Scientist: The target is a class I SAM-dependent DNA methyltransferase from Nocardiopsis kunsanensis.

Target sequence: MGEPRQILDHVYALKGPAEAESTYDEWAGTYDHDTTEGLGYIAPQRAAERLSRLLPDRPRAEVLDAGCGTGLVGQALAGHGFEVVDGLDLSQAMLDIARDKGVYRGLDKADMTRSLAAEDDSYDAVICVGTLTEGHVGPEAIDELVRVARPGAPWS

Starting binder: MRLRVTAELLEENGGHLFLELEREDGVPFVLVADDAAPFVPPDGEYDLDEVRELIRELREAARERRRR

Here is the predicted structure of the unmutated complex.
Amino acid sequence: MGEPRQILDHVYALKGPAEAESTYDEWAGTYDHDTTEGLGYIAPQRAAERLSRLLPDRPRAEVLDAGCGTGLVGQALAGHGFEVVDGLDLSQAMLDIARDKGVYRGLDKADMTRSLAAEDDSYDAVICVGTLTEGHVGPEAIDELVRVARPGAPWS
Amino acid sequence: MRLRVTAELLEENGGHLFLELEREDGVPFVLVADDAAPFVPPDGEYDLDEVRELIRELREAARERRRR
Repeated sequence: MGEPRQILDHVYALKGPAEAESTYDEWAGTYDHDTTEGLGYIAPQRAAERLSRLLPDRPRAEVLDAGCGTGLVGQALAGHGFEVVDGLDLSQAMLDIARDKGVYRGLDKADMTRSLAAEDDSYDAVICVGTLTEGHVGPEAIDELVRVARPGAPWS
Repeated sequence: MRLRVTAELLEENGGHLFLELEREDGVPFVLVADDAAPFVPPDGEYDLDEVRELIRELREAARERRRR
């Protein structure tokens, strides 16, 4: 699918604001379906499954979905019982779609090439699907993701 | 800083590389790189500089695959 700005421009040109929003809402309902079932994109579901095995029976664990896009990962995490998920993305239009999924505690616009607003040691887990290998966000972003992750028990 | 890395490649659609990263004293990370096939880094301990270089290599490989 094209950029969210392109989607908004298309909807605006058709019928004006109220009808554009209605058309957009209908499209948002099928957008993720088309990408997952049409293209077979399974990474969000498999990443959430992996996190649930690493943190079993932790519904209140605080999880950061870095580069959340439309919120497919957050939706999968909710399906695995994670109740406290925050999302970050550079695109406000993507965040608007993610908010409509109703699975995030908080959503914030953030540029991952810069320092994140979250404090040190804020999250029990970080999940990042497709963001560090695409676009303008480079490998140095891993430093901030490690910084905001809470020290925990030794791994086993 | 050292990170324990466990990698698994699912080969569908150019490959999805799942990296599970754990600090020795920290919490899990799950990172996913698309279009990574057939690259799979060895499991083991990496310092942060090595993880950044791994990500850089994955980005270049994915970009070349997508360019035609």

Colleague: The structures here are computed rather than measured, so every effect on binding is a prediction.

Scientist: Trial 1 is L3→F/N13→G/V27→A/I55→V. What do the original residues touch?

Colleague: L3, in the first strand, has no lasting contact. Loop residue N13 hydrogen-bonds to the target's L39 backbone, strand residue V27 meets its A149, and helix residue I55 its L132, P139 and I142.

The modelled interaction gets stronger, making this the baseline. F3 reaches the target's V146, while A27 keeps A149, adds D124 and forms a backbone hydrogen bond with R150. G13 loses its contact and V55 retains only P139. The added contacts may outweigh the losses, but no single edit can take the credit.

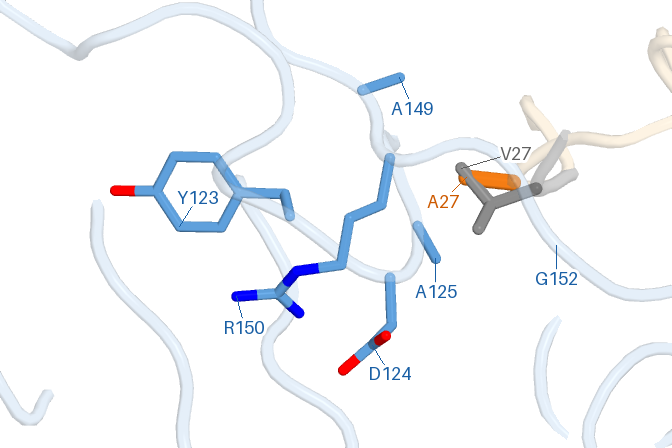
V27→A near the target's D124, A149 and R150, with the old side chain gray, the new one orange and target residues blue. Here and below, any dashes link polar atoms that lie close in one sampled model; only those that persist from model to model count as bonds in the text.

Scientist: What about R56→K, in the helix?

Colleague: R56 rests against the target's P139. Predicted binding is essentially unchanged, so the baseline stays. Lysine makes the same contact, suggesting that either long, positive side chain serves here.

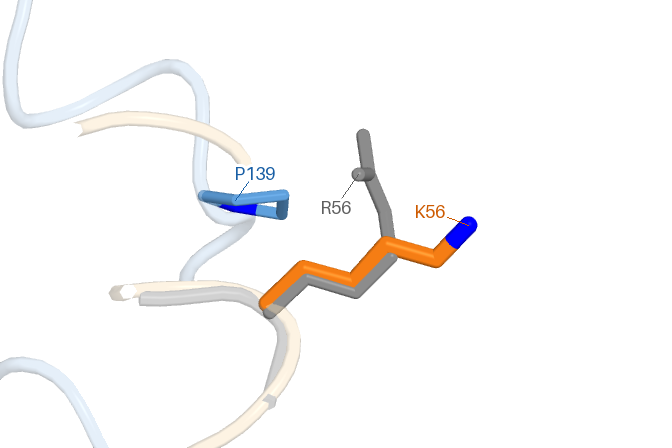
R56→K beside the target's P139.

Scientist: And L31→Y?

Colleague: L31, in the third strand, lies against the target's L132. The edit is predicted to destabilize the complex greatly. Tyrosine keeps L132 and adds C128, but the binder's F29 loses the target's V146 and A149. The larger ring probably disturbs the packing along this strand.

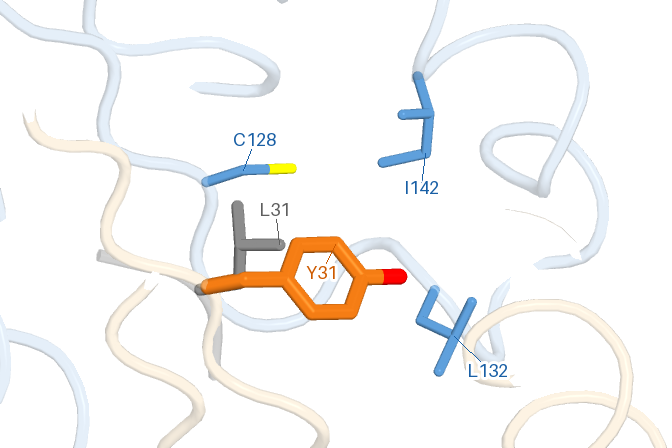
L31→Y with the target's C128, L132 and I142.

Scientist: What does E22→D do in the second strand?

Colleague: E22 touches the target's L54 and W155. With aspartate, the modelled interaction gets weaker. D22 loses L54 and only grazes W155. The charge is the same, so shorter reach is the likely cause.

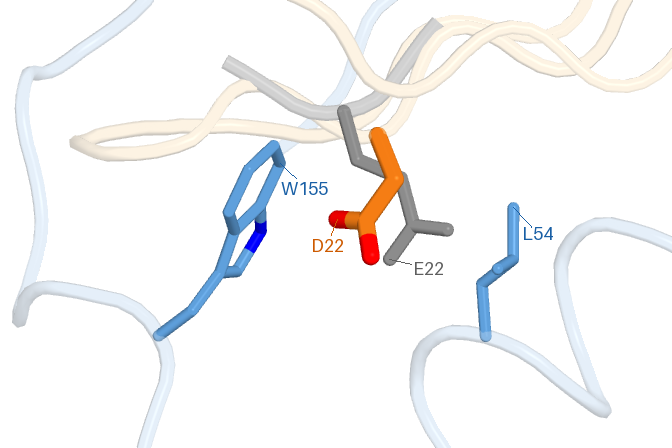
E22→D near the target's L54 and W155.

Scientist: Trial 5 is A27→V, restoring the starting residue.

Colleague: A27 contacts the target's D124 and A149 and bonds to the R150 backbone. The prediction hardly moves, and alanine stays. Valine trades those contacts for one with P151. Either small side chain appears acceptable, so V27→A alone is unlikely to explain the first trial's gain.

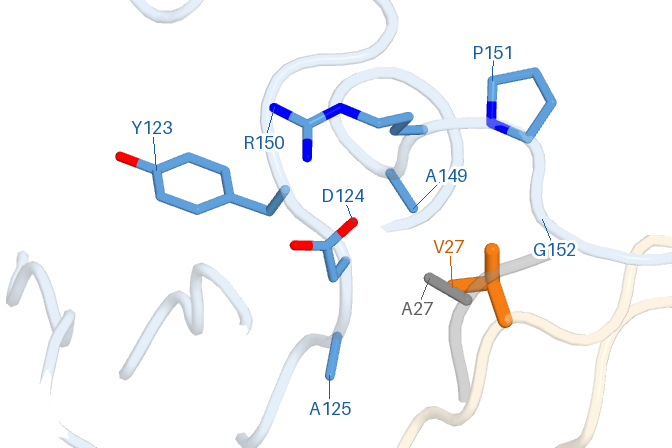
A27→V among the target's D124, A149, R150 and P151.

Scientist: How does E12→Y fare?

Colleague: E12 sits in a loop and just brushes the target's I42. The modelled interaction gets much weaker. Tyrosine reaches the target's G40 and Y41, while the binder's H16 loses Y41 and its F18 loses A43. The new ring may displace neighbours that were already well placed.

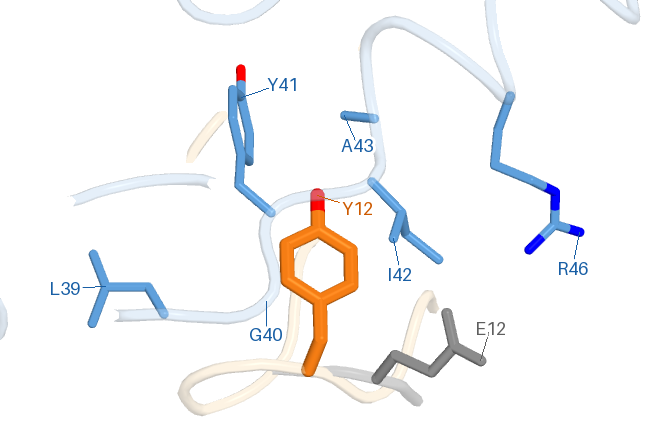
E12→Y near the target's G40, Y41 and I42.

Scientist: Next comes E12→W/H16→W/R23→F/R52→L.

Colleague: E12 again starts at the target's I42. In the second strand, H16 meets the target's Y41, and R23 touches its W155 and bonds to its A149 backbone. Helix residue R52 forms a salt bridge with its D143.

This set is predicted to destabilize the complex severely. On the target, W12 contacts L39, G40 and Y41; W16, Y41 and A43; F23, V146 and A149; and L52, P139 and I142. Both arginines' polar links disappear, as do the binder's R66 hydrogen bonds to T133. Added hydrophobic contact apparently cannot compensate, though the blame cannot be divided.

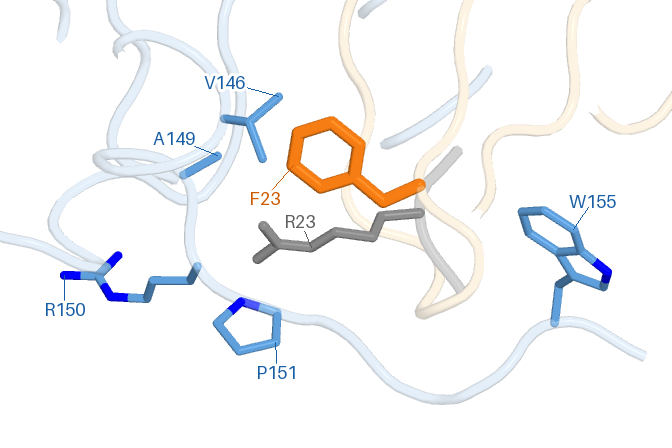
R23→F with the target's V146, A149 and W155.

Scientist: What happens with H16→V/R23→I/D25→P/R66→H?

Colleague: H16 and R23 start as just described. Loop residue D25 shares a backbone hydrogen bond with the target's G152, and helix residue R66 touches its Y12 and bonds to its T133.

Here the modelled interaction gets far weaker. V16 loses contact and I23 only skims the target's P151. P25 touches G152 without the bond; proline has no backbone NH to donate. H66 keeps Y12 and gains L8 and a bond to D9, but gives up T133. Any of these losses could contribute.

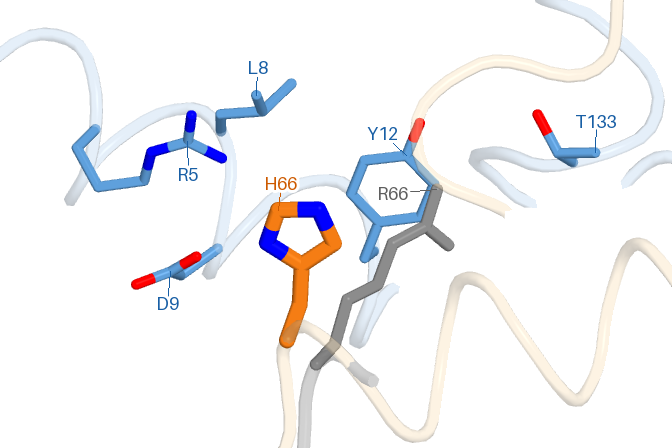
R66→H near the target's L8, D9, Y12 and T133.

Scientist: Trial 9 is R59→Y, in the helix.

Colleague: R59 touches the target's L132 and hydrogen-bonds to the backbone at L132, E134 and V137. Predicted binding stays about level, and the baseline holds. Tyrosine instead lies against T133 and P139 and bonds to the G135 backbone. The new packing may roughly offset the lost bonds.

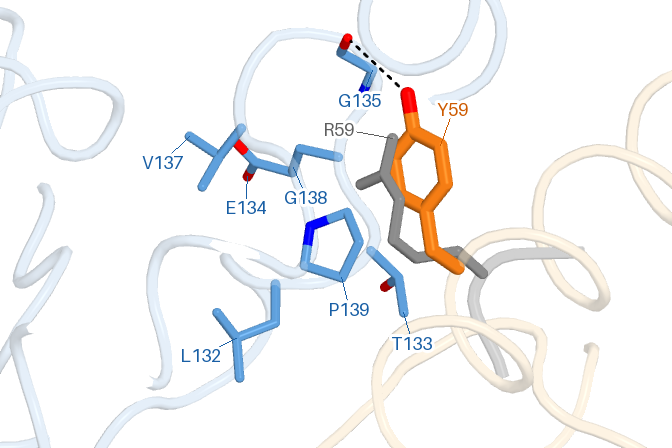
R59→Y beside the target's loop from L132 to P139.

Scientist: And R59→Q?

Colleague: It replaces the same arginine, with its bonds to that target loop. Glutamine is predicted to stabilize the complex and joins the baseline. It keeps the bonds to L132 and V137 and also touches P139. Arginine offered those bonds and tyrosine the P139 contact, so the amide may succeed by providing both. Elsewhere, the binder's E24 gains a backbone bond to the target's A153 as D25 loses its bond to G152.

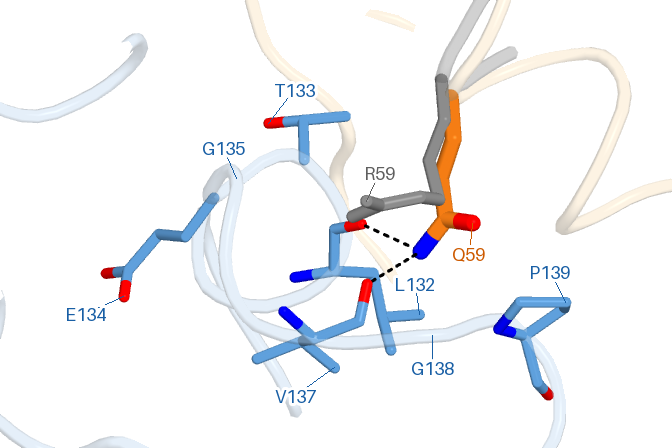
R59→Q with the target's L132, V137 and P139.

Scientist: What about F3→L/R4→K/L31→I/D34→E?

Colleague: All are strand residues. F3 meets the target's V146, R4 its W155 and L31 its L132, while D34 bonds to its Y12 and Y41.

Together the edits make the modelled interaction weaker. L3 scarcely reaches V146, K4 loses W155, and E34 keeps Y41 but not Y12. I31 still touches L132. Even conservative replacements seem to spoil the fit, although none is isolated here.

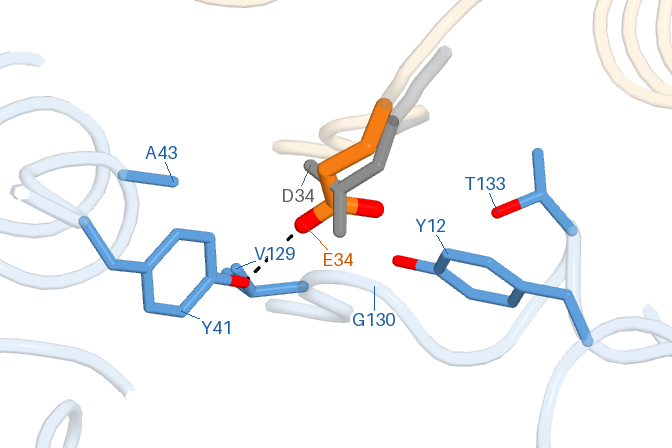
D34→E near the target's Y12 and Y41.

Scientist: Trial 12 is M1→F/F18→W/E20→D/V55→M.

Colleague: M1 touches the target's V146, and V55 its P139. From the second strand, F18 lies across the target helix at A43, R46, A47 and R50, while E20 meets L54 and forms salt bridges with R50 and R53.

The prediction is a strongly destabilized complex. F1 keeps V146 and M55 adds L132, but W18 loses A43 and D20 retains only R50. A poorer fit against that helix is a plausible cause, though this trial cannot single out an edit.

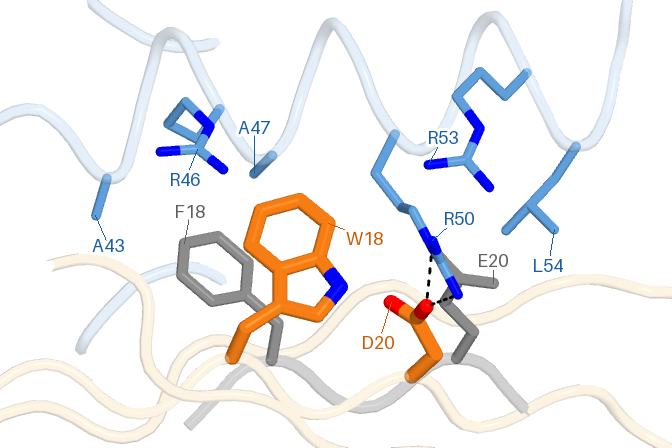
F18→W/E20→D against the target's A43, R46, A47, R50, R53 and L54.

Scientist: What does E45→Q do?

Colleague: E45, in the fourth strand, makes glancing contact with the target's W155. The modelled interaction gets weaker. Q45 has no persistent contact, and the binder's E24 loses its bond to the target's A153 while D25 regains G152. These small shifts do not clearly explain the result.

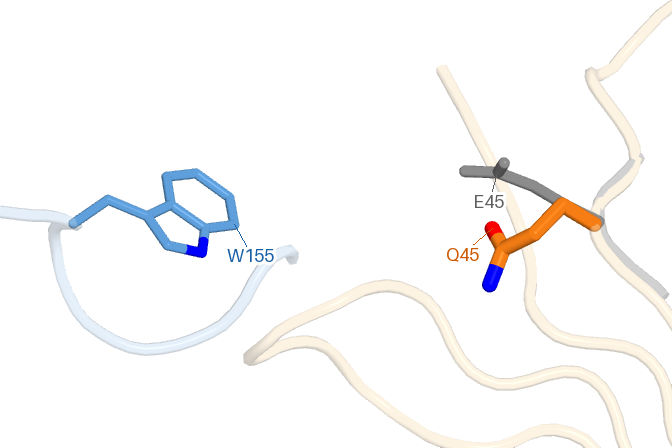
E45→Q near the target's W155.

Scientist: And F18→W by itself?

Colleague: F18 starts across the target's A43, R46, A47 and R50. This edit alone is predicted to destabilize the complex greatly. Tryptophan again loses A43, and the binder's E8 loses its salt bridge to R50. The larger ring probably fits the helix face poorly, which could account for much of trial 12.

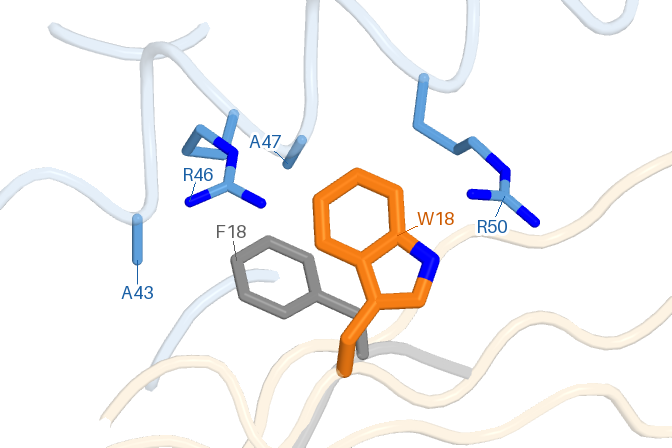
F18→W with the target's A43, R46, A47 and R50.

Scientist: How about E24→T, in a loop?

Colleague: E24 has that backbone bond to the target's A153. With threonine, the modelled interaction gets much weaker. T24 holds no contact, and the binder's E22, A27 and R66 lose links to the target's L54, A149 and T133, respectively. A branched side chain might alter the loop's shape, but the contacts leave the size of the effect unexplained.

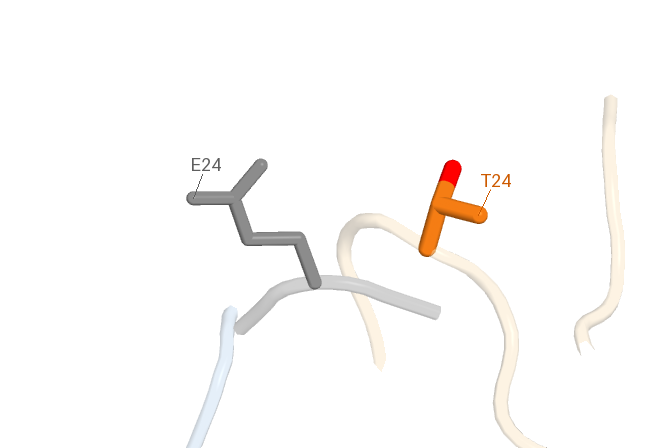
E24→T, with the old binder laid onto the new pose and no target residue close enough to draw.

Scientist: Trial 16 is P28→R, in the third strand.

Colleague: P28 touches the target's L54, L55 and A125 and shares a backbone bond with its V126. Arginine is predicted to stabilize the complex and is carried forward. It keeps L54, L55 and the V126 bond, adding a backbone bond with D124 and a hydrogen bond to the L54 backbone. Replacing proline frees a backbone NH, which probably extends the strand pairing, while the long side chain preserves the packing.

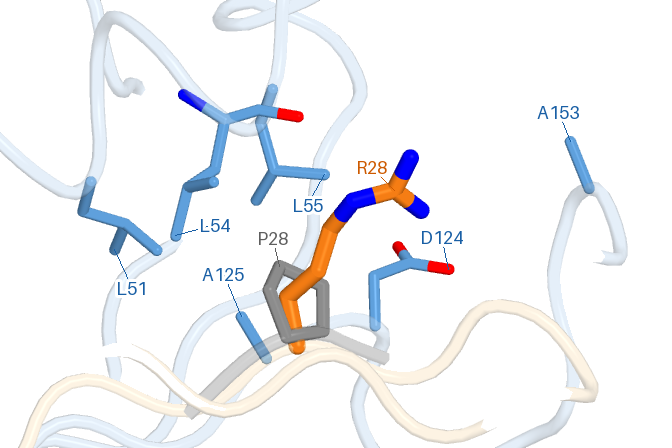
P28→R among the target's L54, L55, D124 and A125.

Scientist: Which design is best overall?

Colleague: That one, carrying L3→F/N13→G/V27→A/P28→R/I55→V/R59→Q. Its modelled interaction is much stronger than the starting binder's, and the interface is confidently predicted.

Final binder: MRFRVTAELLEEGGGHLFLELEREDGARFVLVADDAAPFVPPDGEYDLDEVRELVRELQEAARERRRR

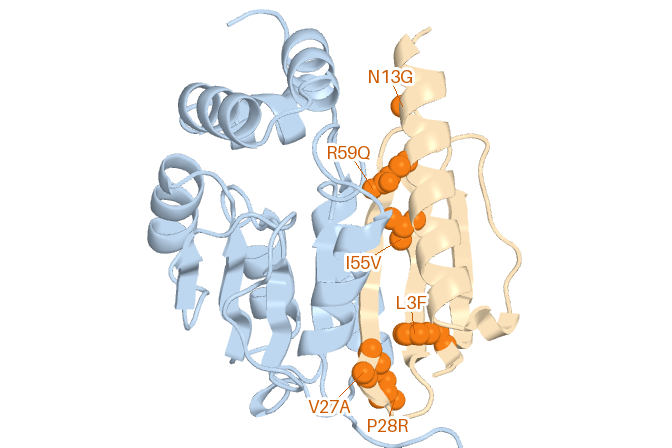
The final complex, with the target pale blue, the binder pale orange and side chains that differ from the start as orange spheres.

Scientist: So what does this target want from a binder?

Colleague: The predictions favor a binder strand at positions 28 to 32 pairing with the target's backbone from D124 to G130. Arginine suits position 28 better than proline, alongside hydrophobic F29, V30, L31 and V32 and a small residue at 27.

Against the target's helix, they favor phenylalanine at binder position 18, with E8 and E20 pairing with the target's R50. The target's L132 to P139 loop suits a hydrogen-bonding amide at binder position 59, while 56 accepts arginine or lysine. The best model also keeps the binder's F3 on V146, H16 and D34 on Y41, R23 on A149, R52 on D143 and R66 on T133, though these positions change only in groups.

In the binder, the predictions argue against larger rings at 18 and 31, an aromatic at 12, and replacing the glutamates at 22, 24 and 45 with aspartate, threonine and glutamine, respectively. They favor backbone hydrogen bonds and well-fitted side chains over added bulk.